# A nanobody on the DUF4031 domain: reading the interface change by change

## The site and the starting pose

The most distinctive feature of this site is an aspartate in a target loop, a negative charge at the edge of a patch that is otherwise largely nonpolar. A binder here has to answer that charge and also cover the greasy surface beside it. The target is a DUF4031 domain-containing protein from Micrococcales, and the binder is a nanobody, a single antibody domain that makes contact through three loops, CDR1, CDR2 and CDR3. Every structure and every outcome below was computed, not measured, so each effect on binding is a prediction, and whether any of these designs really binds is unknown.

Target sequence: MTVYVDNAYIPAKVRSGSFVHDSRWCHMTADSTEELITFAVGLGLQPKYIQHRGTWKEHFDVTESKRRLAVTKGAVEVSYRDHVMAMAQRRTTDSGTKDKKSVEPQTPQ

Starting nanobody sequence: DVQLVESGGGVVQPGGSLRLSCVASGYTSRINVMGWYRQAPGKEREKVAHISSSGYTGYADSAKGRFTISRDESKNTVYLQMNSLRPEDTAAYYCRAKNIFRSDGYWGQGTLVTVSS

Computed backbone of the complex, before any changes:
Amino acid sequence: MTVYVDNAYIPAKVRSGSFVHDSRWCHMTADSTEELITFAVGLGLQPKYIQHRGTWKEHFDVTESKRRLAVTKGAVEVSYRDHVMAMAQRRTTDSGTKDKKSVEPQTPQ
Amino acid sequence: DVQLVESGGGVVQPGGSLRLSCVASGYTSRINVMGWYRQAPGKEREKVAHISSSGYTGYADSAKGRFTISRDESKNTVYLQMNSLRPEDTAAYYCRAKNIFRSDGYWGQGTLVTVSS
């Protein structure tokens, strides 16, 4: 079970009323949807903010502060390049089978 | 297919140091994260430290400030330098390697560390 955060640091402006803040965003993923959502709730993120749920692109966007908190709680830091490559590899698997679960050894009939 | 072989375990006195090595062989090109786990008798296996292929490191609270994970890319080898060892560090230490999003990963067979007076 592993949660990942990358180093994308994508610039964005965030509005709060009449106030605009500069922020930088990274991606947070996990080995499964359930792990990702459970971990995100523990960071104070709402489940509804998950992006692309159930697909190879599934993630949360996290600010620098949430990223830092995630690392404190055991998330594994990875490079943006490695993260994107792993997602692309997950896409190839999903496109081929549409099966998101590892299959346990087959039960004999 | 990836094979992991640990070495460097042994018996040391409290306050001593050991350096564990984990040599990866086989098809290692897709390994994104390597790390060390340990299991003491009667306890669950726990993460000690990890290192990503881009060099990011992370440590369990029990290891911070005493243990250092590092890697030598040219030798497909990951090290765990353990300093200021305590009796509670006594455990079997396992190397793990995995791809991002693959929960199964690869495990070594372990190397025993005993810290006792």

Numbering runs sequentially along each chain, so the nanobody numbers do not follow an antibody scheme. The aspartate is the target's Asp31. In the starting model, the binder's Lys98 formed a salt bridge with it and a hydrogen bond with the target's Tyr4. Next to Lys98 in CDR3, Ile100 lay against the target's Tyr4, Val78, Asp82 and Ala86, while Phe101 covered Tyr4, Thr29, Ala30, Ala86, Met87 and Arg90. From CDR2, Tyr56 reached the target's Asn7, Glu77 and Val78, His50 met Val76, and Ser53 hydrogen-bonded to Asp82. CDR1 supplied Val33, against Val76, and Arg30, against Gln89.

## Where CDR3 and CDR2 meet Val78

The first candidate carried S54A/Y56H/I100V. In the starting design, Ser54 only grazed the target's Val78, Ser79 and Asp82. Tyr56 hydrogen-bonded to Asn7 and rested on Asn7, Glu77 and Val78, and Ile100 sat among Tyr4, Val78, Asp82 and Ala86. Computed binding went down sharply, and the starting design remained the running best. The model gave no placement that could be trusted, so there were no new contacts to read. Valine is smaller than isoleucine and may have covered less of the nonpolar surface, but the three changes cannot be separated.

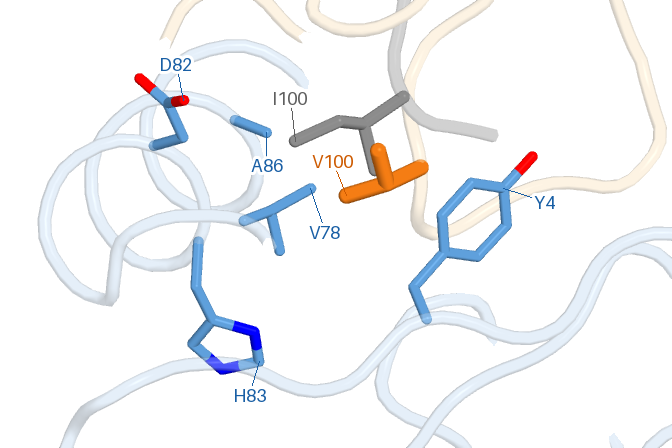
I100V in close-up, with the old side chain in gray, the new one in orange and the target's Tyr4, Val78, Asp82, His83 and Ala86 in blue. Here and below, any dashes link polar atoms that lie close in one sampled model; only those that persist from model to model count as bonds in the text.

The next candidate was V33L/K98F/I100L. Val33 had touched the target's Val76, Lys98 had paired with Asp31 and hydrogen-bonded to Tyr4, and Ile100 had its four neighbors as before. This candidate ranked far worse, again without a reliable pose, and was not carried forward. A likely contributor is K98F, which replaced the positive charge facing Asp31 with an uncharged ring, though the other two changes may have mattered as well.

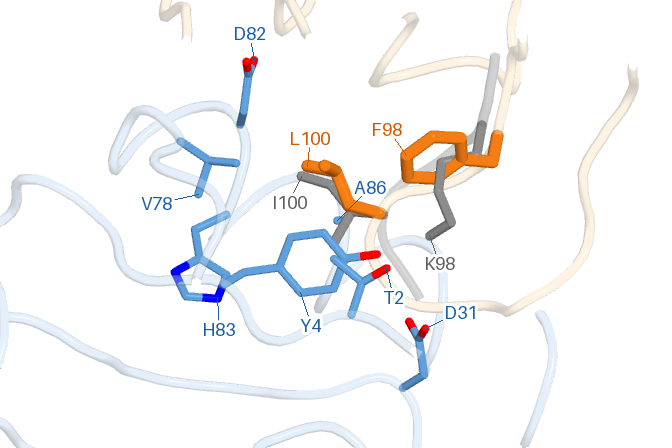
I100L and K98F in close-up, with the target's Tyr4, Asp31, Val78 and Ala86 among the residues drawn.

R30G/S54T/I100F followed. Arg30 had rested on the target's Gln89, Ser54 had made only light contact with Val78, Ser79 and Asp82, and Ile100 was still in its original place. Predicted binding was reduced, though less drastically than for the two earlier candidates, and the running best stood. Here the pose could be read. Phe100 kept all four of isoleucine's contacts, Thr54 still skimmed Ser79 and Asp82, and Gly30 had no steady contact. The contacts alone do not explain the drop; the larger aromatic ring at position 100 may simply have fitted less comfortably.

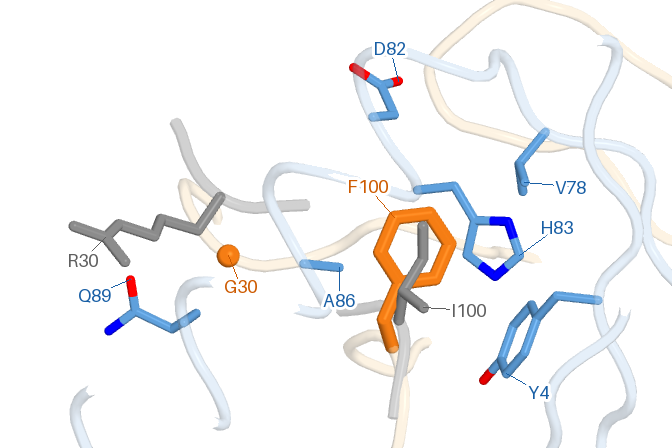
I100F and R30G in close-up, with the target's Tyr4, Val78, Asp82, Ala86 and Gln89 among the residues drawn.

The next candidate paired R30L with Y56H. Arg30 had lain against the target's Gln89, and Tyr56 had combined its hydrogen bond to Asn7 with contact to Asn7, Glu77 and Val78. It came out far behind in the prediction, with no dependable pose, and the running best was unchanged. Histidine is smaller and more polar than tyrosine, which may suit the surface near Val78 less well. R30L came along with it, so the blame cannot be assigned.

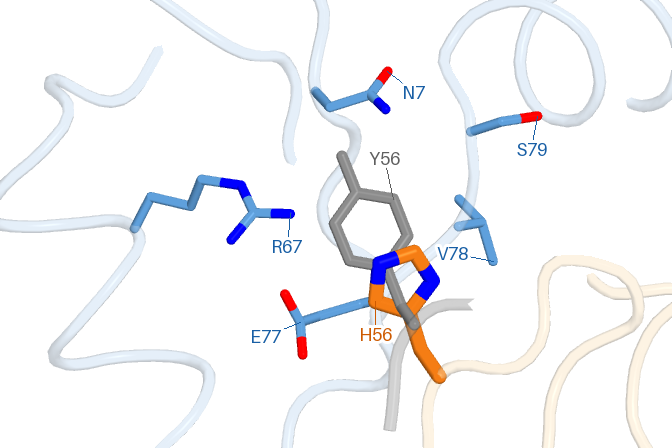
Y56H in close-up, with the target's Asn7, Glu77, Val78 and Ser79 among the residues drawn.

K98T/I100T altered two CDR3 positions together. Lys98 had provided the salt bridge to the target's Asp31 and the hydrogen bond to Tyr4; Ile100 had provided nonpolar contact with Tyr4, Val78, Asp82 and Ala86. Computed binding fell steeply, the model found no trustworthy placement, and the candidate was set aside. Threonine is uncharged, so it could not answer Asp31, and it is smaller and more polar than isoleucine. Either loss could have contributed.

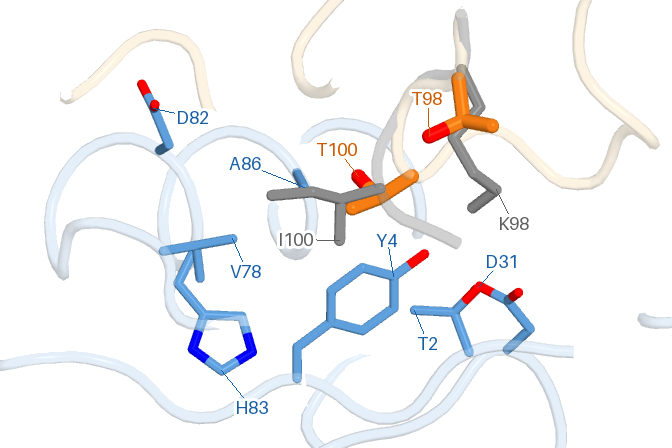
K98T and I100T, laid onto the earlier design's pose, with the target's Tyr4, Asp31, Val78 and Ala86 among the residues drawn.

I100M was tried alone, so its effect could be read directly. The isoleucine it replaced had touched the target's Tyr4, Val78, Asp82 and Ala86. Predicted binding was improved, and this candidate became the running best. Met100 kept Tyr4, Val78 and Ala86 and exchanged Asp82 for His83, while the binder's Ser54 came to rest on the target's Ser79. Methionine's longer nonpolar side chain probably suits this mostly nonpolar patch.

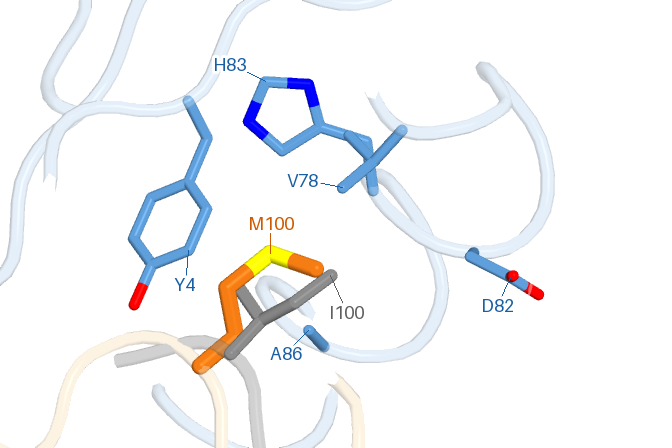
I100M in close-up, with the target's Tyr4, Val78, Asp82, His83 and Ala86.

## The CDR2 face along Glu77

Starting from the Met100 design, the next candidate combined V33I/S52A/Y56V. Val33 had contacted the target's Val76, Ser52 had hydrogen-bonded to the backbone of Glu77, and Tyr56 had hydrogen-bonded to Asn7 while covering Glu77 and Val78. The candidate ranked better and became the new running best. Val56 gave up the bond to Asn7 but lay against Glu77, Val78 and Ser79. Ala52 made only light contact, as did Ile33, which now brushed Tyr4, Val76 and Val78. The binder's His50 took over a hydrogen bond to the backbone of Glu77, and the backbone of Ser54 formed one with Asp82, although Ser53 lost its own bond to that residue. More nonpolar surface near Val76 and Val78 may have helped, but the three changes share the credit.

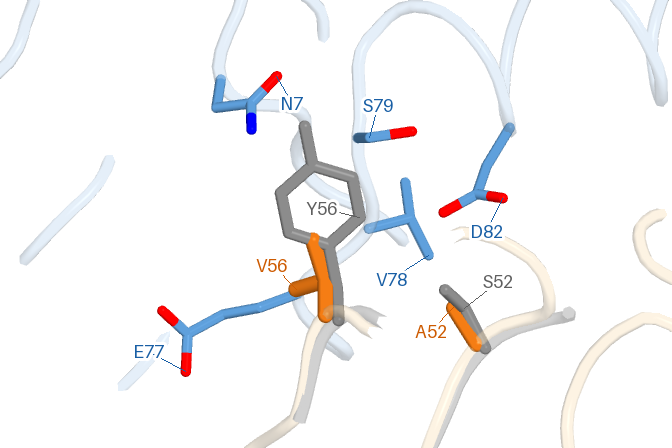
Y56V and S52A, with the old binder laid onto the new pose and the target's Asn7, Glu77, Val78, Ser79 and Asp82 drawn.

G58E was another single change. Gly58 had just skimmed the target's Glu77. The candidate ranked far worse, and the running best stayed in place. Glu58 pressed against Glu77, the pose shifted, and contacts elsewhere were lost: Arg30 with Gln89, Ser54's hydrogen bond with Ser79, and Val56 with Val78. The likely reason is charge, since two negative side chains so close together should repel each other.

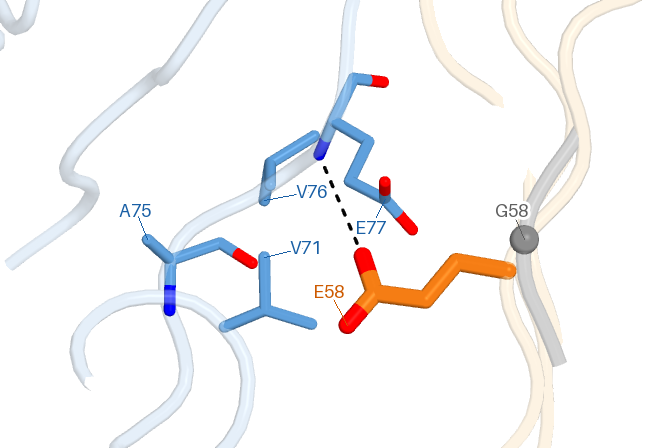
G58E in close-up, with the target's Val71, Ala75, Val76 and Glu77.

## The CDR3 tip, from Asp31 to Arg90

K98R/F101Y/D104P moved attention to the far end of CDR3. In the running best, Lys98 paired with the target's Asp31 and lay on Thr2. Phe101 covered Tyr4, Thr29, Ala30, Ala86, Met87 and Arg90, with its backbone hydrogen-bonded to Asp31, and Asp104 hardly met Met1. Predicted binding was essentially unchanged, so the candidate was not carried forward. Arg98 held the salt bridge and added hydrogen bonds to Thr2 and Tyr4, Tyr101 kept every phenylalanine contact and added a hydrogen bond to Thr29, and Pro104 had no steady contact. Arginine carries the same positive charge as lysine, which plausibly explains why the pairing with Asp31 survived.

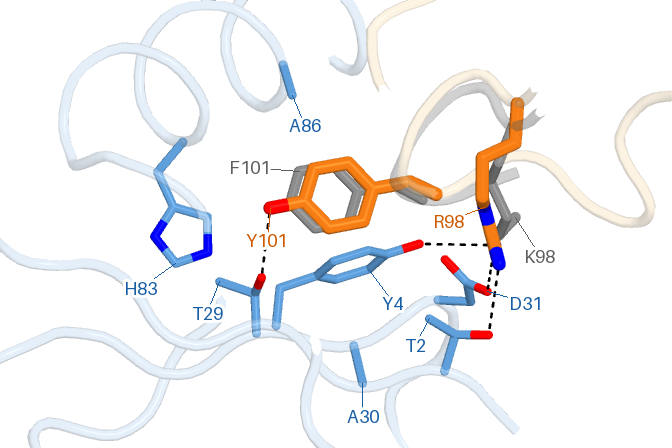
F101Y and K98R in close-up, with the target's Thr2, Tyr4, Thr29, Asp31 and Ala86 among the residues drawn.

The next candidate was R30G/F101M/S103N. Arg30 had rested on the target's Gln89, Phe101 had its broad set of contacts, and Ser103 had none that were steady. Computed binding came out about level, and the running best was kept. Met101 still covered Tyr4, Thr29, Met87 and Arg90 but let go of Ala30 and Ala86; its backbone hydrogen-bonded to Asp31 and Arg90. Gly30 and Asn103 made only passing contact. Methionine is also large and nonpolar, which may be why it could stand in for the ring here.

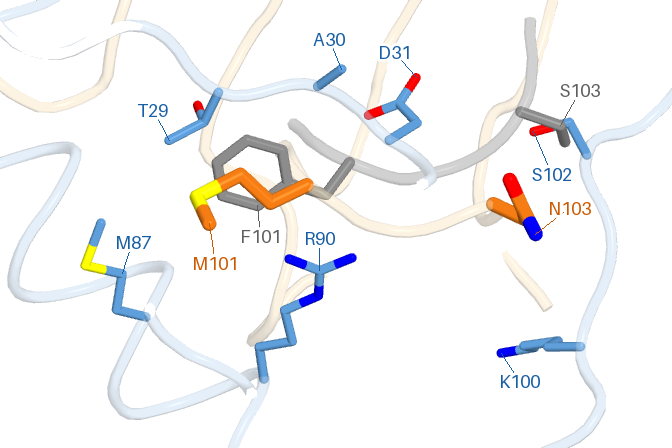
F101M and S103N in close-up, with the target's Thr29, Ala30, Asp31, Met87 and Arg90 among the residues drawn.

R30P/S54N/K98T spanned all three loops. Arg30 had lain on the target's Gln89, Ser54 had hydrogen-bonded to Ser79 and Asp82, and Lys98 had held Asp31 and rested on Thr2. The prediction dropped a long way, no pose could be relied on, and the candidate was not adopted. Losing the positive charge opposite Asp31 is a reasonable suspect, but S54N and R30P were present too.

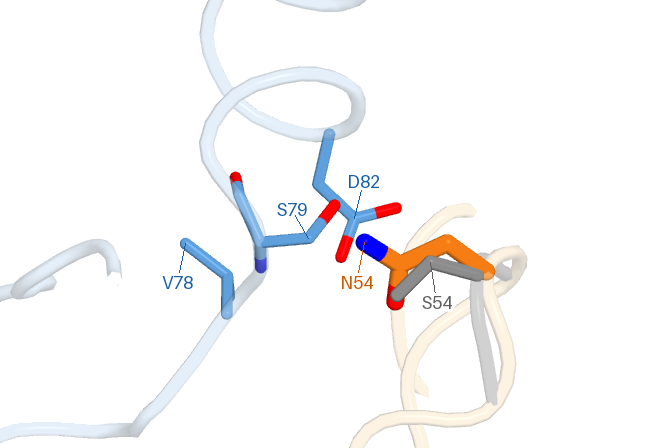
S54N, laid onto the earlier design's pose, with the target's Val78, Ser79 and Asp82.

## CDR1 beside Val76 and Val78

I33N/R102S/S103F came next. Ile33 had made light contact with the target's Tyr4, Val76 and Val78, Arg102 had skimmed Asp31 and Thr93, and Ser103 had touched nothing consistently. This candidate fell far behind in the prediction, with no reliable placement, and the running best held. Asparagine is polar where the neighboring valines are not, which may have weakened the fit, although the other two changes could have contributed.

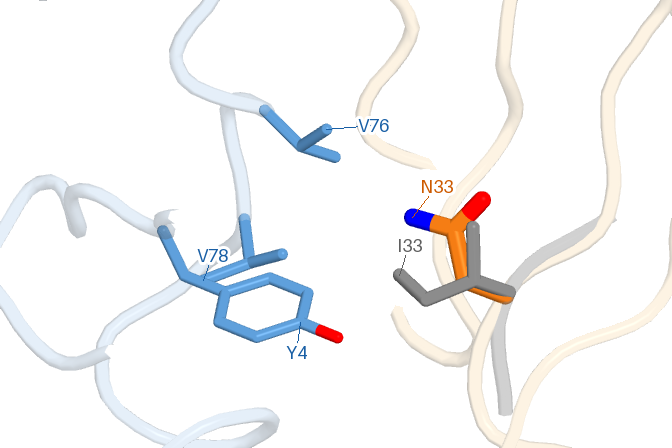
I33N, laid onto the earlier design's pose, with the target's Tyr4, Val76 and Val78.

R30G/F101Y reused two changes seen before, now without their earlier partners. Arg30 had rested on the target's Gln89, and Phe101 had covered its usual six residues. The candidate ranked about the same and was not carried forward. Gly30 lost its steady contact, while Tyr101 kept all six neighbors and the backbone bond to Asp31 and gained a hydrogen bond to Thr29. The small loss and the small gain may have offset each other.

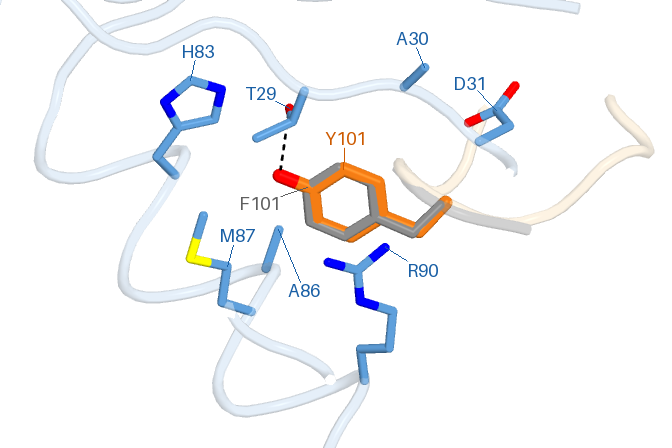
F101Y in close-up, with the target's Thr29, Ala30, Asp31, Met87 and Arg90 among the residues drawn.

N32F/I33M altered neighboring CDR1 positions. Asn32 had grazed the target's Ala86 and Gln89, and Ile33 had lightly met Tyr4, Val76 and Val78. Predicted binding was strongly reduced, the pose could not be trusted, and the running best remained. Phenylalanine is much bulkier than asparagine and methionine is longer than isoleucine, so crowding is a plausible cause, but the two changes were not separated.

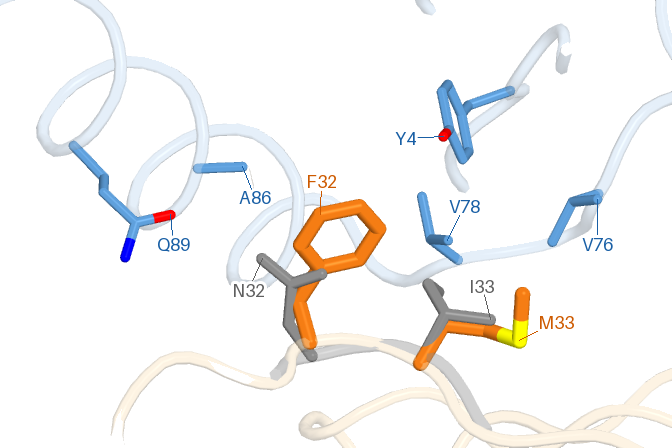
N32F and I33M, laid onto the earlier design's pose, with the target's Tyr4, Val76, Val78, Ala86 and Gln89.

## Around His50 and the CDR3 tip

H50Y/S53D/R102L was the next candidate. His50 had lain against the target's Val76 and Glu77 and hydrogen-bonded to the backbone of Glu77. Ser53 had barely met Asp82, and Arg102 had brushed Asp31 and Thr93. It ranked far worse and was set aside. Yet Tyr50 kept all of histidine's contacts, Asp53 and Leu102 still made light contact, and Lys98 gained a hydrogen bond to Tyr4, while Arg30 lost Gln89. The contacts do not account for so large a drop. Asp53 did place a negative charge near the target's Asp82, which may be part of the answer.

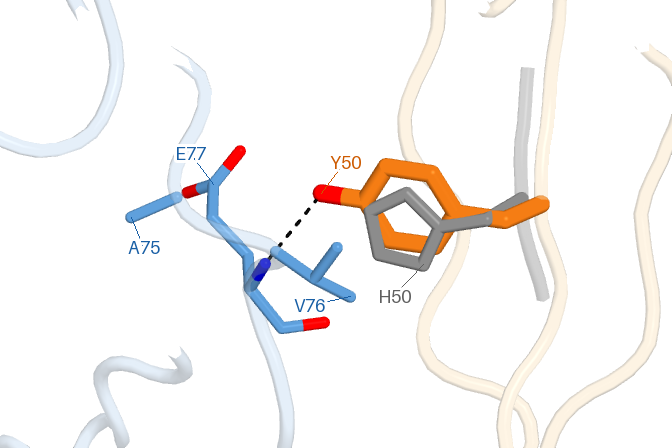
H50Y in close-up, with the target's Ala75, Val76 and Glu77.

N99R/F101Y returned to CDR3. Asn99 had only skimmed the target's Gln89, and Phe101 still covered Tyr4, Thr29, Ala30, Ala86, Met87 and Arg90. This candidate came out ahead in the prediction and became the running best. Tyr101 again held those six residues and added its hydrogen bond to Thr29. Arg99 made no more contact than asparagine had, and Arg30 lost Gln89. The gain is therefore only partly explained: F101Y had left the ranking level in two other combinations, which hints that N99R contributed, but N99R was never tried alone.

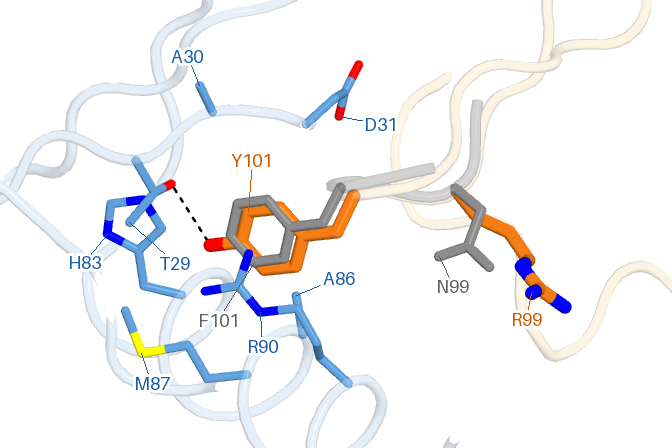
F101Y and N99R in close-up, with the target's Thr29, Ala30, Asp31, Met87 and Arg90 among the residues drawn.

R102V was made alone on that design. Arg102 had made only slight contact with the target's Asp31. Predicted binding was unchanged, and the candidate was not carried forward. Val102 touched Asp31 just as lightly, though the pose shifted. A side chain with so little contact probably had little to lose, even when its charge was removed.

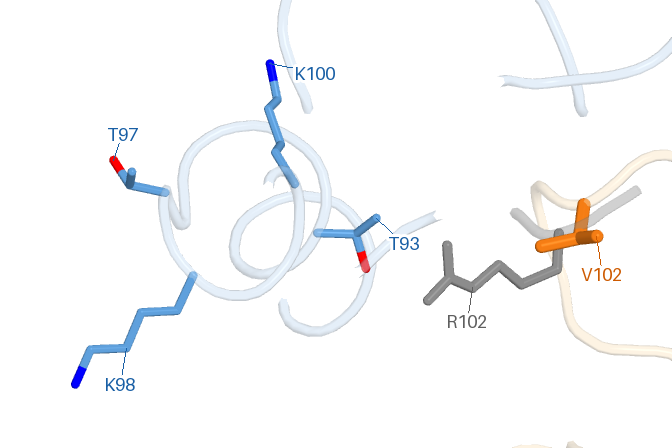
R102V in close-up, with the target's Thr93, Thr97, Lys98 and Lys100.

## What this target wants from a binder

The overall best was the N99R/F101Y design, which also carried I100M and V33I/S52A/Y56V from earlier steps. It ranked far better than the starting nanobody, with a confidently predicted interface.

Final nanobody sequence: DVQLVESGGGVVQPGGSLRLSCVASGYTSRINIMGWYRQAPGKEREKVAHIASSGVTGYADSAKGRFTISRDESKNTVYLQMNSLRPEDTAAYYCRAKRMYRSDGYWGQGTLVTVSS

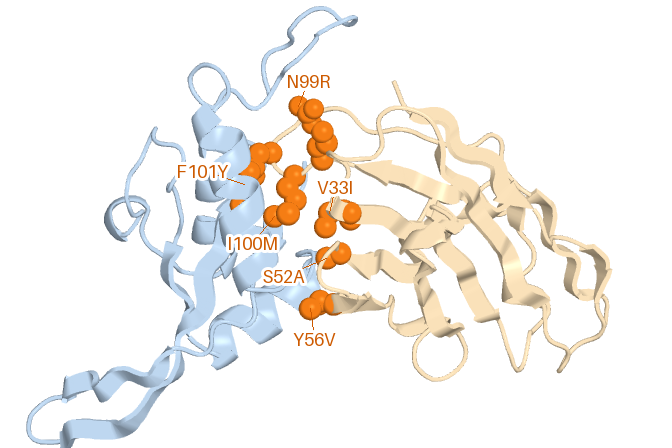
The whole final complex, with the target in pale blue, the binder in pale orange and the side chains that differ from the start shown as orange spheres.

The predictions favor a CDR3 that does three jobs. Position 98 should carry a positive charge for the target's Asp31: lysine served throughout and arginine was tolerated, while every candidate with an uncharged residue there fell far behind, always alongside other changes. Position 100 should be nonpolar, and methionine has the clearest support because it was tested alone; valine, leucine, phenylalanine and threonine appeared only in combinations that ranked worse. Position 101 should be large, to cover the surface from Tyr4 to Arg90. Tyrosine adds a hydrogen bond to Thr29, and methionine was tolerated in one combination.

In CDR2, the predictions favor valine at position 56, beside Glu77 and Val78, and histidine at position 50, bonded to the backbone of Glu77. Serine at position 54 is worth keeping for its bonds to Ser79 and Asp82, though its replacements were never tested alone. In CDR1, isoleucine at position 33 suits Val76, while asparagine, leucine and methionine there all belonged to candidates that ranked far worse.

The clearest thing to avoid is a negative charge near Glu77, since G58E alone was enough to lower the prediction greatly. An acid near Asp82 deserves similar caution, on weaker evidence. Positions 30 and 102 look more forgiving: glycine at 30 was twice part of a candidate that held level, and valine at 102 changed nothing. Arginine at position 99 belongs to the best design, but the contacts do not show why.